Designing a minibinder against the toxin HicA

The target is HicA, a bacterial toxin that, in its natural setting, is held in check by its partner antitoxin HicB. The binder is a small helical protein of 79 residues.

Target, HicA: MHVVARIDKTVAAMRNAPQNISYNDLHSVCVHFFGEPRQSGTSHAVFKTPWPGDPRVNIQKSKGGKAKPYQVRQVLKAIDKLNEEQT
Starting binder: QTVEEDIEFAESLVDYLRRLVEEIPPEEAGDPEDVADDLRSLRRDIRRVLRRLGSPEAARRLARRFRRTEAREAERAAQ

Backbone model:
Amino acid sequence: MHVVARIDKTVAAMRNAPQNISYNDLHSVCVHFFGEPRQSGTSHAVFKTPWPGDPRVNIQKSKGGKAKPYQVRQVLKAIDKLNEEQT
Amino acid sequence: QTVEEDIEFAESLVDYLRRLVEEIPPEEAGDPEDVADDLRSLRRDIRRVLRRLGSPEAARRLARRFRRTEAREAERAAQ
Repeated sequence: MHVVARIDKTVAAMRNAPQNISYNDLHSVCVHFFGEPRQSGTSHAVFKTPWPGDPRVNIQKSKGGKAKPYQVRQVLKAIDKLNEEQT
Repeated sequence: QTVEEDIEFAESLVDYLRRLVEEIPPEEAGDPEDVADDLRSLRRDIRRVLRRLGSPEAARRLARRFRRTEAREAERAAQ
């Protein structure tokens, strides 16, 4: 219950102000929708998606521990695609 | 099992680099340093991952895609 409510609040914040999202919050959202990522010592956390190819979900921490706004927008597109395929 | 997972991981990095170089609209890129930082780190990561990939065929295929993207990046930077 509490985890889902926080994820919903974070997704709403991502849509409203993508420049104000922490990397840790973006990471938690990605884990919720796509599962645990693989990073293997690289700078990018790579998440699996249920579709082949694009859009892929890859995120990287920027200075100050913030998410990069363009990655926040890419993740939102992937979440929207996931919701469309659930019908 | 882990070879197939390694190929998927490497392919994800190569595809992501291609998208940054070829497909990201300027209005979605935001701070240009964010994208530049990703390009630098992805190139380093891809080179490392491809050198250790347990499938020589997949490594050659992905290396060709990677080199094509690097050429496109260099061409755009020269404009």

How does the starting design sit? Its first two helices, and the loop between them, supply the interface. In helix 1, binder F9 lies against target R38, Q39, S40, T42 and V46, while binder Y16 reaches target H44, N58, Q71 and Q74. Binder acids face a basic surface: D6 pairs with target R38, D15 with R56, D37 and D38 with K68, and E28, in the loop, with K77. In helix 2, binder V35 rests on target Y70, and D45 hydrogen-bonds to target S43.

Both the structures and the outcomes below are computed, not measured: a model built each interface, and its effect on binding was predicted from that model. Whether any of these designs really binds is unknown. Each step changes the best design so far, called the parent.

1. Binder F9 sits in helix 1, amid a cluster of target side chains. What does one added hydroxyl do there, in the mutation F9->Y?
Prediction: F9->Y is disfavored by the calculation, and the parent stays. Y9 keeps all of F9's packing and adds hydrogen bonds to target T42 and to the backbone of target Q39 and H44. Elsewhere, binder E28 loses its salt bridge with target K77. Perhaps the new bonds do not repay placing a polar group in a well-packed spot.

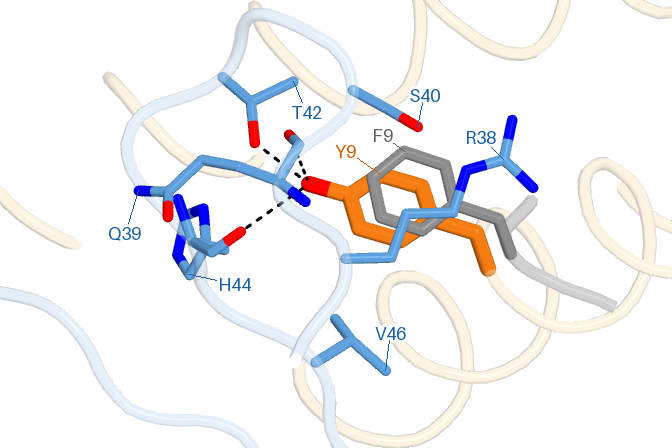
Close-up of F9->Y, with the old side chain gray, the new one orange, and target R38, Q39, S40, T42, H44 and V46 blue. Here and below, any dashes link polar atoms that lie close in one sampled model; a bond that most other predictions lack is treated as absent in the text.

2. Can two acids, one in each interface helix, become aromatic? The mutations are D15->Y in helix 1 and D45->Y in helix 2.
Prediction: together, D15->Y and D45->Y bring a large fall in predicted affinity, so the parent is kept. D15 had paired with target R56, and D45 had bonded to target S43 and packed on T42. Neither tyrosine can be placed reliably in the model. Losing two negative charges beside a basic surface may contribute, but the pair cannot be separated here.

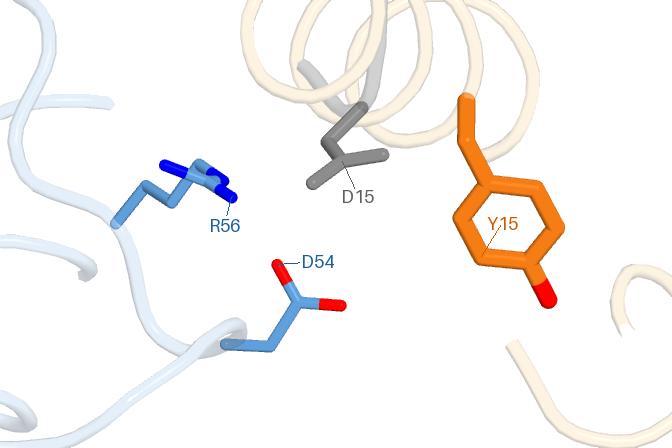
Close-up of D15->Y, laid onto the earlier design's pose, with target D54 and R56.

3. What if D45 keeps nearly its shape but loses its charge, as in D45->N?
Prediction: this single mutation is computed to be unfavorable, and the parent is unchanged. N45 still packs on target T42 and hydrogen-bonds to target S43 and H44, but D45's bond to the backbone of S43 is gone. Nearby, binder S41 also loses its bond to S43. The likely lesson is that similar size does not replace the acid's hydrogen bonding.

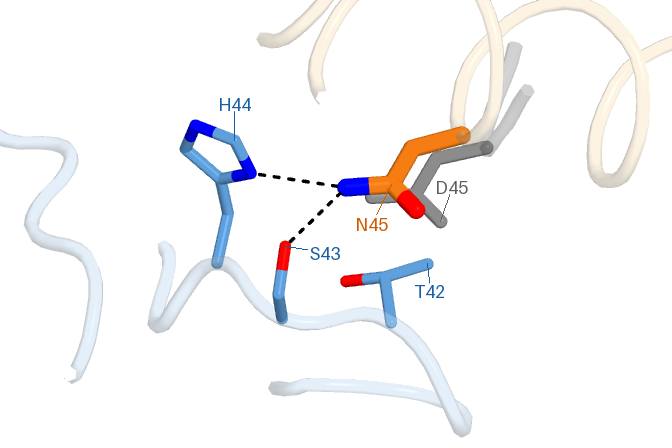
Close-up of D45->N, with target T42, S43 and H44.

4. Two more changes fall in helix 1: D6->N removes a charge, and L13->P puts a proline mid-helix. How does the pair fare?
Prediction: D6->N with L13->P is predicted to diminish binding greatly; the parent remains. D6 had a salt bridge with target R38, whereas L13 only grazed target H44, V46 and N58. The modelled interface is too uncertain to read new contacts. Proline is a poor fit inside a helix, which may matter more than L13's slight contact, though D6->N could share the blame.

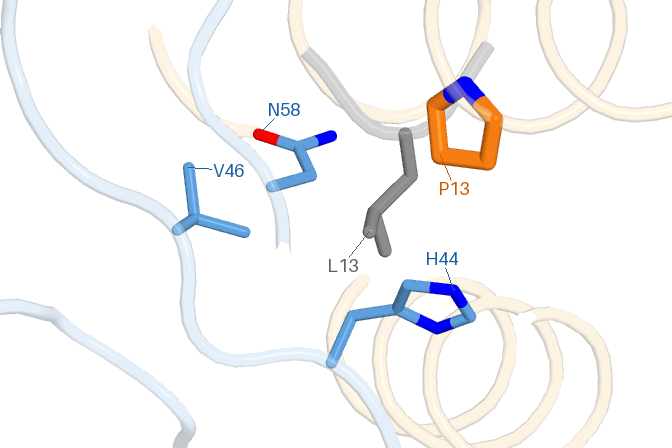
Close-up of L13->P, laid onto the earlier design's pose, with target H44, V46 and N58.

5. Would three larger or greasier side chains do better together: D15->Y, V35->W and D45->L?
Prediction: the trio gives a large predicted loss, and the parent stands. The mutations replace two acids that contacted target R56 and S43, and a valine that packed on target Y70. No replacement has a dependable position. Loss of charge and polarity is a plausible cause, but no single mutation can be held responsible.

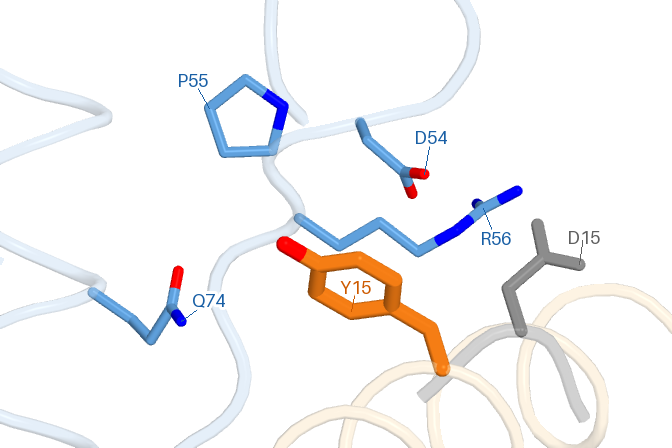
Close-up of D15->Y, with target D54, P55, R56 and Q74.

6. What follows from E11->W in helix 1 together with E28->K, a charge reversal in the loop?
Prediction: predicted affinity falls sharply, and neither mutation is carried forward. E11 had little contact with target R56, but E28 formed a salt bridge with target K77. A lysine there would set positive against positive, a reasonable suspect. The new pose is not trustworthy, and E11->W is not excluded as a cause.

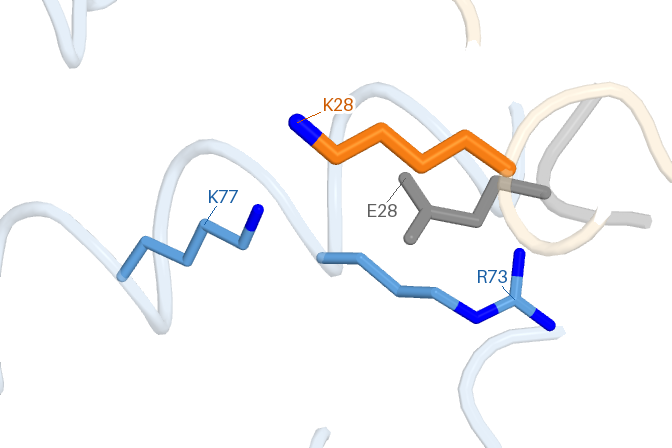
Close-up of E28->K, with target R73 and K77.

7. Keep E11->W, but pair it with D38->Q in helix 2. Can an uncharged amide serve at position 38?
Prediction: E11->W plus D38->Q is disfavored, though less severely than the previous pair, and the parent is retained. W11 still makes only marginal contact with target R56. Q38 bonds to target Q60 and Y70 but gives up D38's salt bridge with target K68 and its bond to Q71. Losing that charge pairing probably hurts, within a combined result.

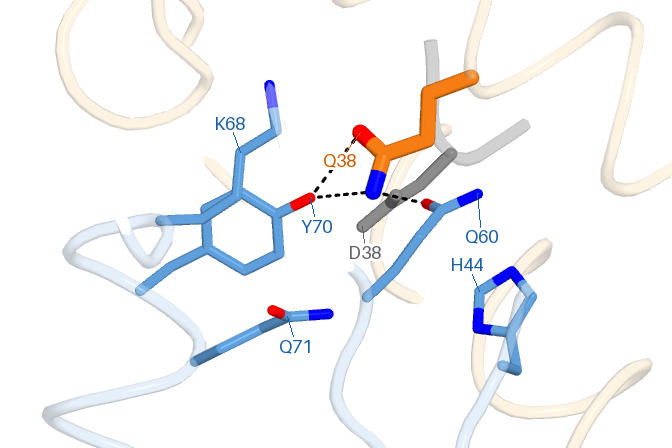
Close-up of D38->Q, with target H44, Q60, K68, Y70 and Q71.

8. What does D15->Y do by itself?
Prediction: alone, D15->Y is still computed to be unfavorable, by a plain rather than a large margin; the parent does not change. Y15 packs on target R56, as D15 did, but cannot form the salt bridge. Contact without the opposite charge seems a poor exchange here.

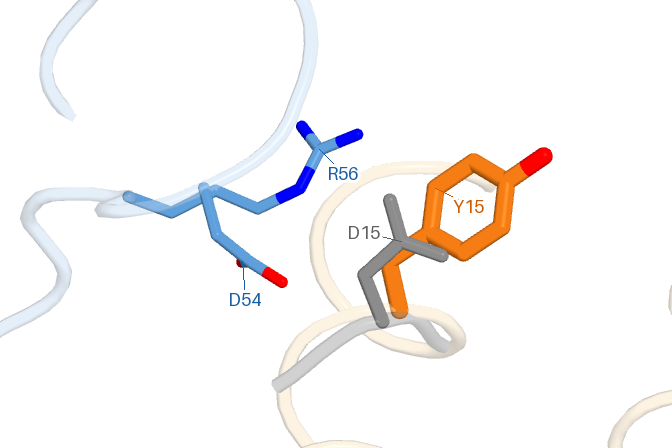
Close-up of D15->Y, with target D54 and R56.

9. Binder S12 is a small residue in helix 1. What if it becomes the largest, S12->W?
Prediction: S12->W is predicted to boost binding, and it becomes part of the new parent. W12 packs on target V46, R56 and N58, where S12 had packed on R56 alone. The cost includes position 12's backbone bond to N58 and binder Y16's bonds to Q71 and Q74. The broader packing may outweigh those losses.

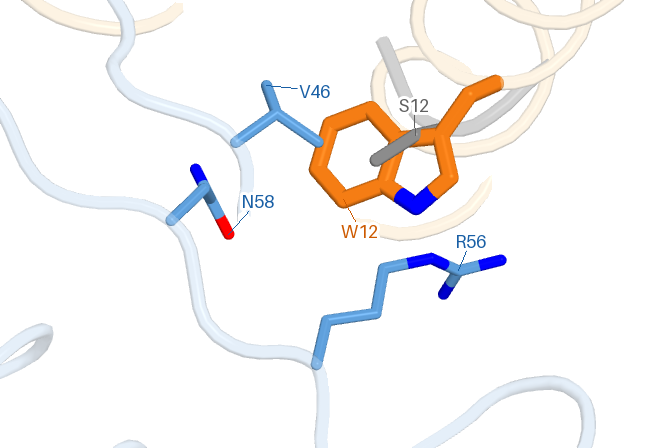
Close-up of S12->W, with target V46, R56 and N58.

10. On this new parent, how do F9->Y, D38->N and S41->Q act together?
Prediction: a large predicted loss follows, and all three mutations are dropped. Before the change, F9 packed on target R38, T42 and V46, D38 bonded to H44, Y70 and Q71, and S41 bonded to S43 and Q60. The replacements have no reliable placement, so the contacts cannot say which mutation matters most.

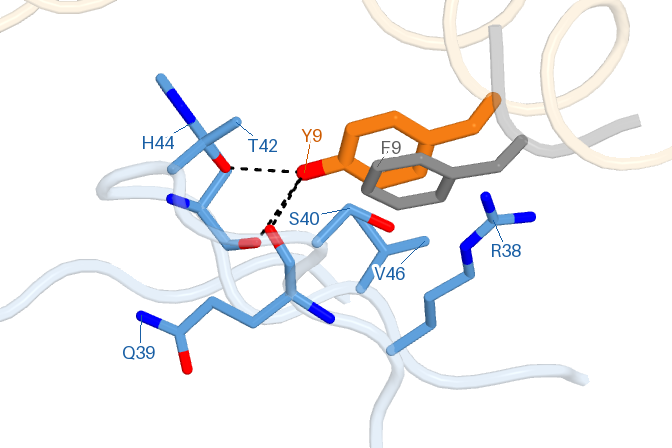
Close-up of F9->Y, with target R38, Q39, S40, T42, H44 and V46.

11. Now Y16->F and R19->Y in helix 1 are joined by F66->L in helix 3. Can removing a hydroxyl and a charge help?
Prediction: the calculation favors the trio, and all three mutations enter the parent. F16 packs on target R56, N58 and Y70, giving up a bond to N58. Y19 still packs on target D54 but loses R19's salt bridge with it; it also removes a positive charge close to target R56, which may help. Residue 66 has no steady target contact, and the gain belongs to the set.

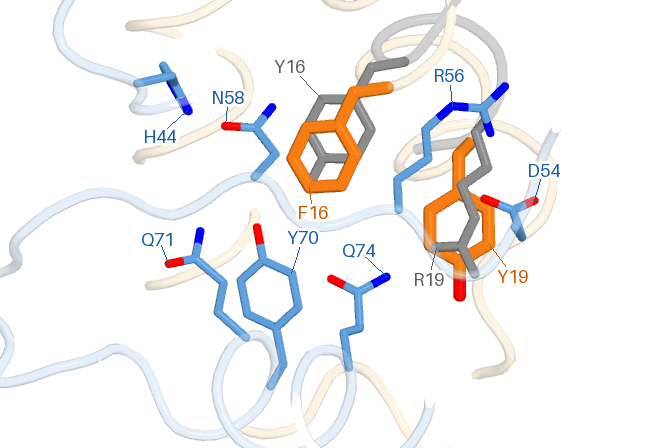
Close-up of Y16->F and R19->Y, with target H44, D54, R56, N58, Y70, Q71 and Q74.

12. Should the tryptophan at position 12 stay? Here W12->D is tested with L17->Y, both in helix 1.
Prediction: W12->D with L17->Y brings a large predicted gain, and both join the parent. D12 packs only on target V46, having lost W12's contact with R56, and residue 17 has no steady target contact before or after. Elsewhere, binder Y19 gains a bond to target Q74, and D34's backbone bonds to K68. An acid near basic R56 is plausible chemistry, but these contacts do not fully explain the size of the gain or divide the credit.

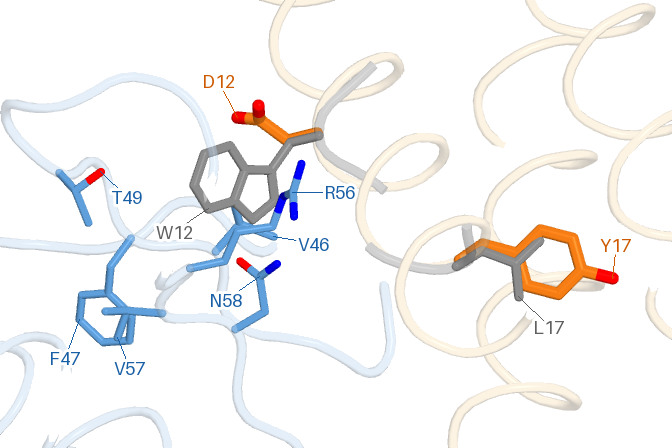
Close-up of W12->D and L17->Y, with target V46, F47, T49, R56, V57 and N58.

13. Can a long, charged side chain replace the aromatic at position 16? F16->R comes with A10->L and D37->E.
Prediction: predicted affinity drops greatly, and the parent is kept. R16 gains bonds to target Q74 and the backbone of N58 but no longer packs on H44. E37 keeps the salt bridge with target K68, and L10 has no steady target contact. Adding positive charge near target R56 may be harmful, though the three mutations are not separated.

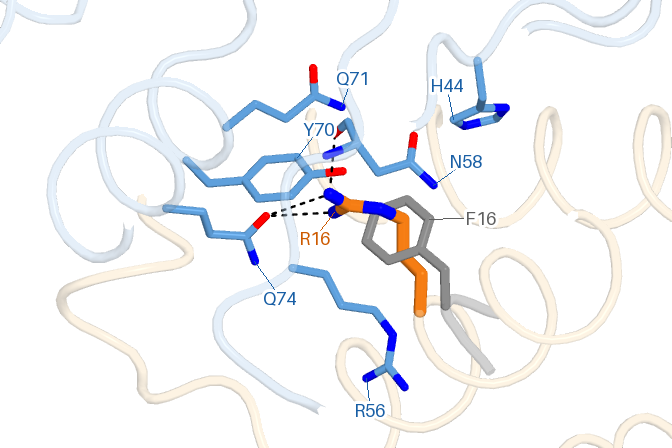
Close-up of F16->R, with target H44, R56, N58, Y70, Q71 and Q74.

14. How much do small changes to acids matter? The mutations are D12->N, E23->D and D38->N.
Prediction: together they are strongly disfavored, leaving the parent as it was. N12 gains a bond to target N58, and D23 no longer sits close to the like-charged D54. N38, however, loses the salt bridge with target K68 and the bond to Q71. That lost charge pairing is a likely contributor, not a proven sole cause.

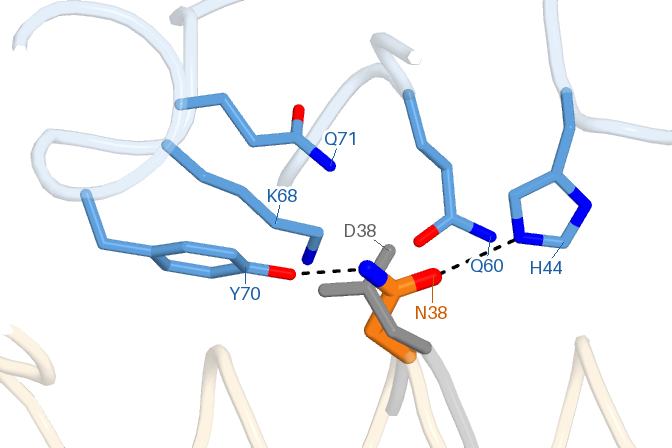
Close-up of D38->N, with target H44, Q60, K68, Y70 and Q71.

15. If charge matters at position 38, will a longer acid do? The only mutation is D38->E.
Prediction: D38->E alone is predicted to diminish binding greatly, and it is not carried forward. E38 keeps the salt bridge with target K68 and the bonds to H44, Y70 and Q71, losing only its packing on K68. The extra length may fit poorly, but the surviving contacts do not explain so large a fall.

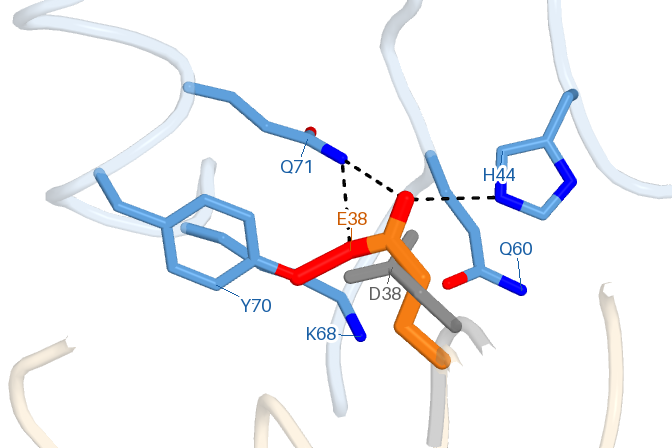
Close-up of D38->E, with target H44, Q60, K68, Y70 and Q71.

16. In helix 2, would a larger ring meet target Y70 better than valine does? V35->F is paired with R44->S.
Prediction: the pair is computed to be highly unfavorable, so the parent persists. Despite its size, F35 has less contact with target Y70 than V35 had. R44 had only slight contact with target S43, and S44 has none that is steady. Phenylalanine may be too bulky for this spot, although R44->S is not ruled out.

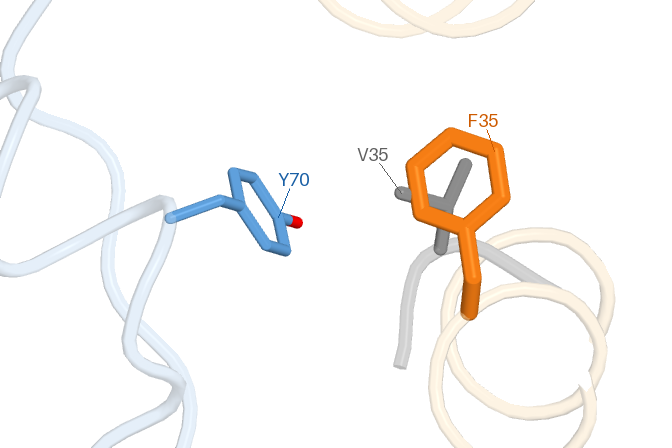
Close-up of V35->F, with target Y70.

17. Finally, what if three contact residues change at once: F16->M and Y19->H in helix 1, and D45->Q in helix 2?
Prediction: a large predicted loss results, and none of the three is kept. M16 packs on target N58, Y70 and Q71 but not H44. H19 keeps the bond to target Q74 yet loses packing on D54. Q45 loses D45's bonds to S43. Giving up an acid and two aromatics may explain the fall, without showing which counts most.

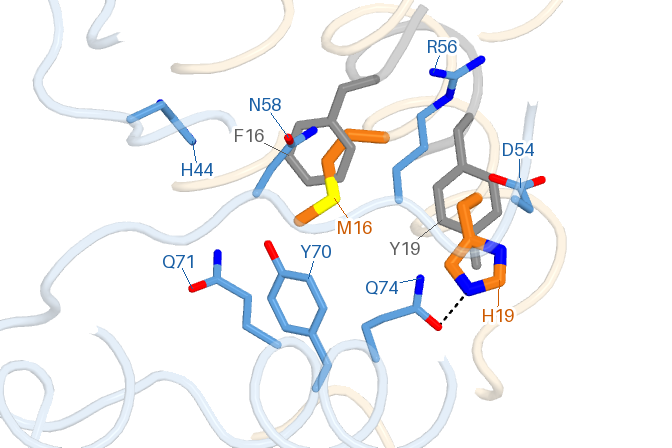
Close-up of F16->M and Y19->H, with target H44, D54, R56, N58, Y70, Q71 and Q74.

The best design overall is therefore the parent formed at step 12. It carries S12->D, Y16->F, L17->Y, R19->Y and F66->L relative to the start, and its predicted gain over that start is large.

Final binder: QTVEEDIEFAEDLVDFYRYLVEEIPPEEAGDPEDVADDLRSLRRDIRRVLRRLGSPEAARRLARRLRRTEAREAERAAQ

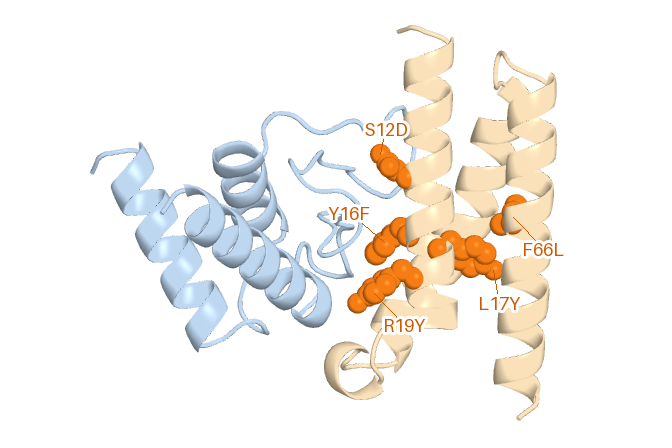
The whole final complex, with the target pale blue, the binder pale orange, and the side chains that differ from the start shown as orange spheres.

What does this target want from a binder? The predictions favor acids facing its basic patches. D38 is the most exacting position: glutamate alone is strongly disfavored, and asparagine and glutamine appear only in losing combinations. D45 also merits keeping, since asparagine alone costs predicted affinity. At D15, tyrosine is unfavorable even by itself. E28 and D6 suit target K77 and R38, but their replacements were tested only in company.

Between the charges, the predictions favor snug, mostly nonpolar contacts. Phenylalanine is preferred to tyrosine at position 9. At position 16, phenylalanine belongs to a winning set, while arginine and methionine belong to losing ones. Tyrosine at 19 and valine at 35 are likewise supported only by combined tests. Position 12 is less settled: tryptophan improves on serine, yet aspartate does better still alongside L17->Y.

What should be avoided? Be wary of trading a paired acid for bulk, adding positive charge near target R56 or K77, or assuming that more hydrogen bonds mean stronger predicted binding.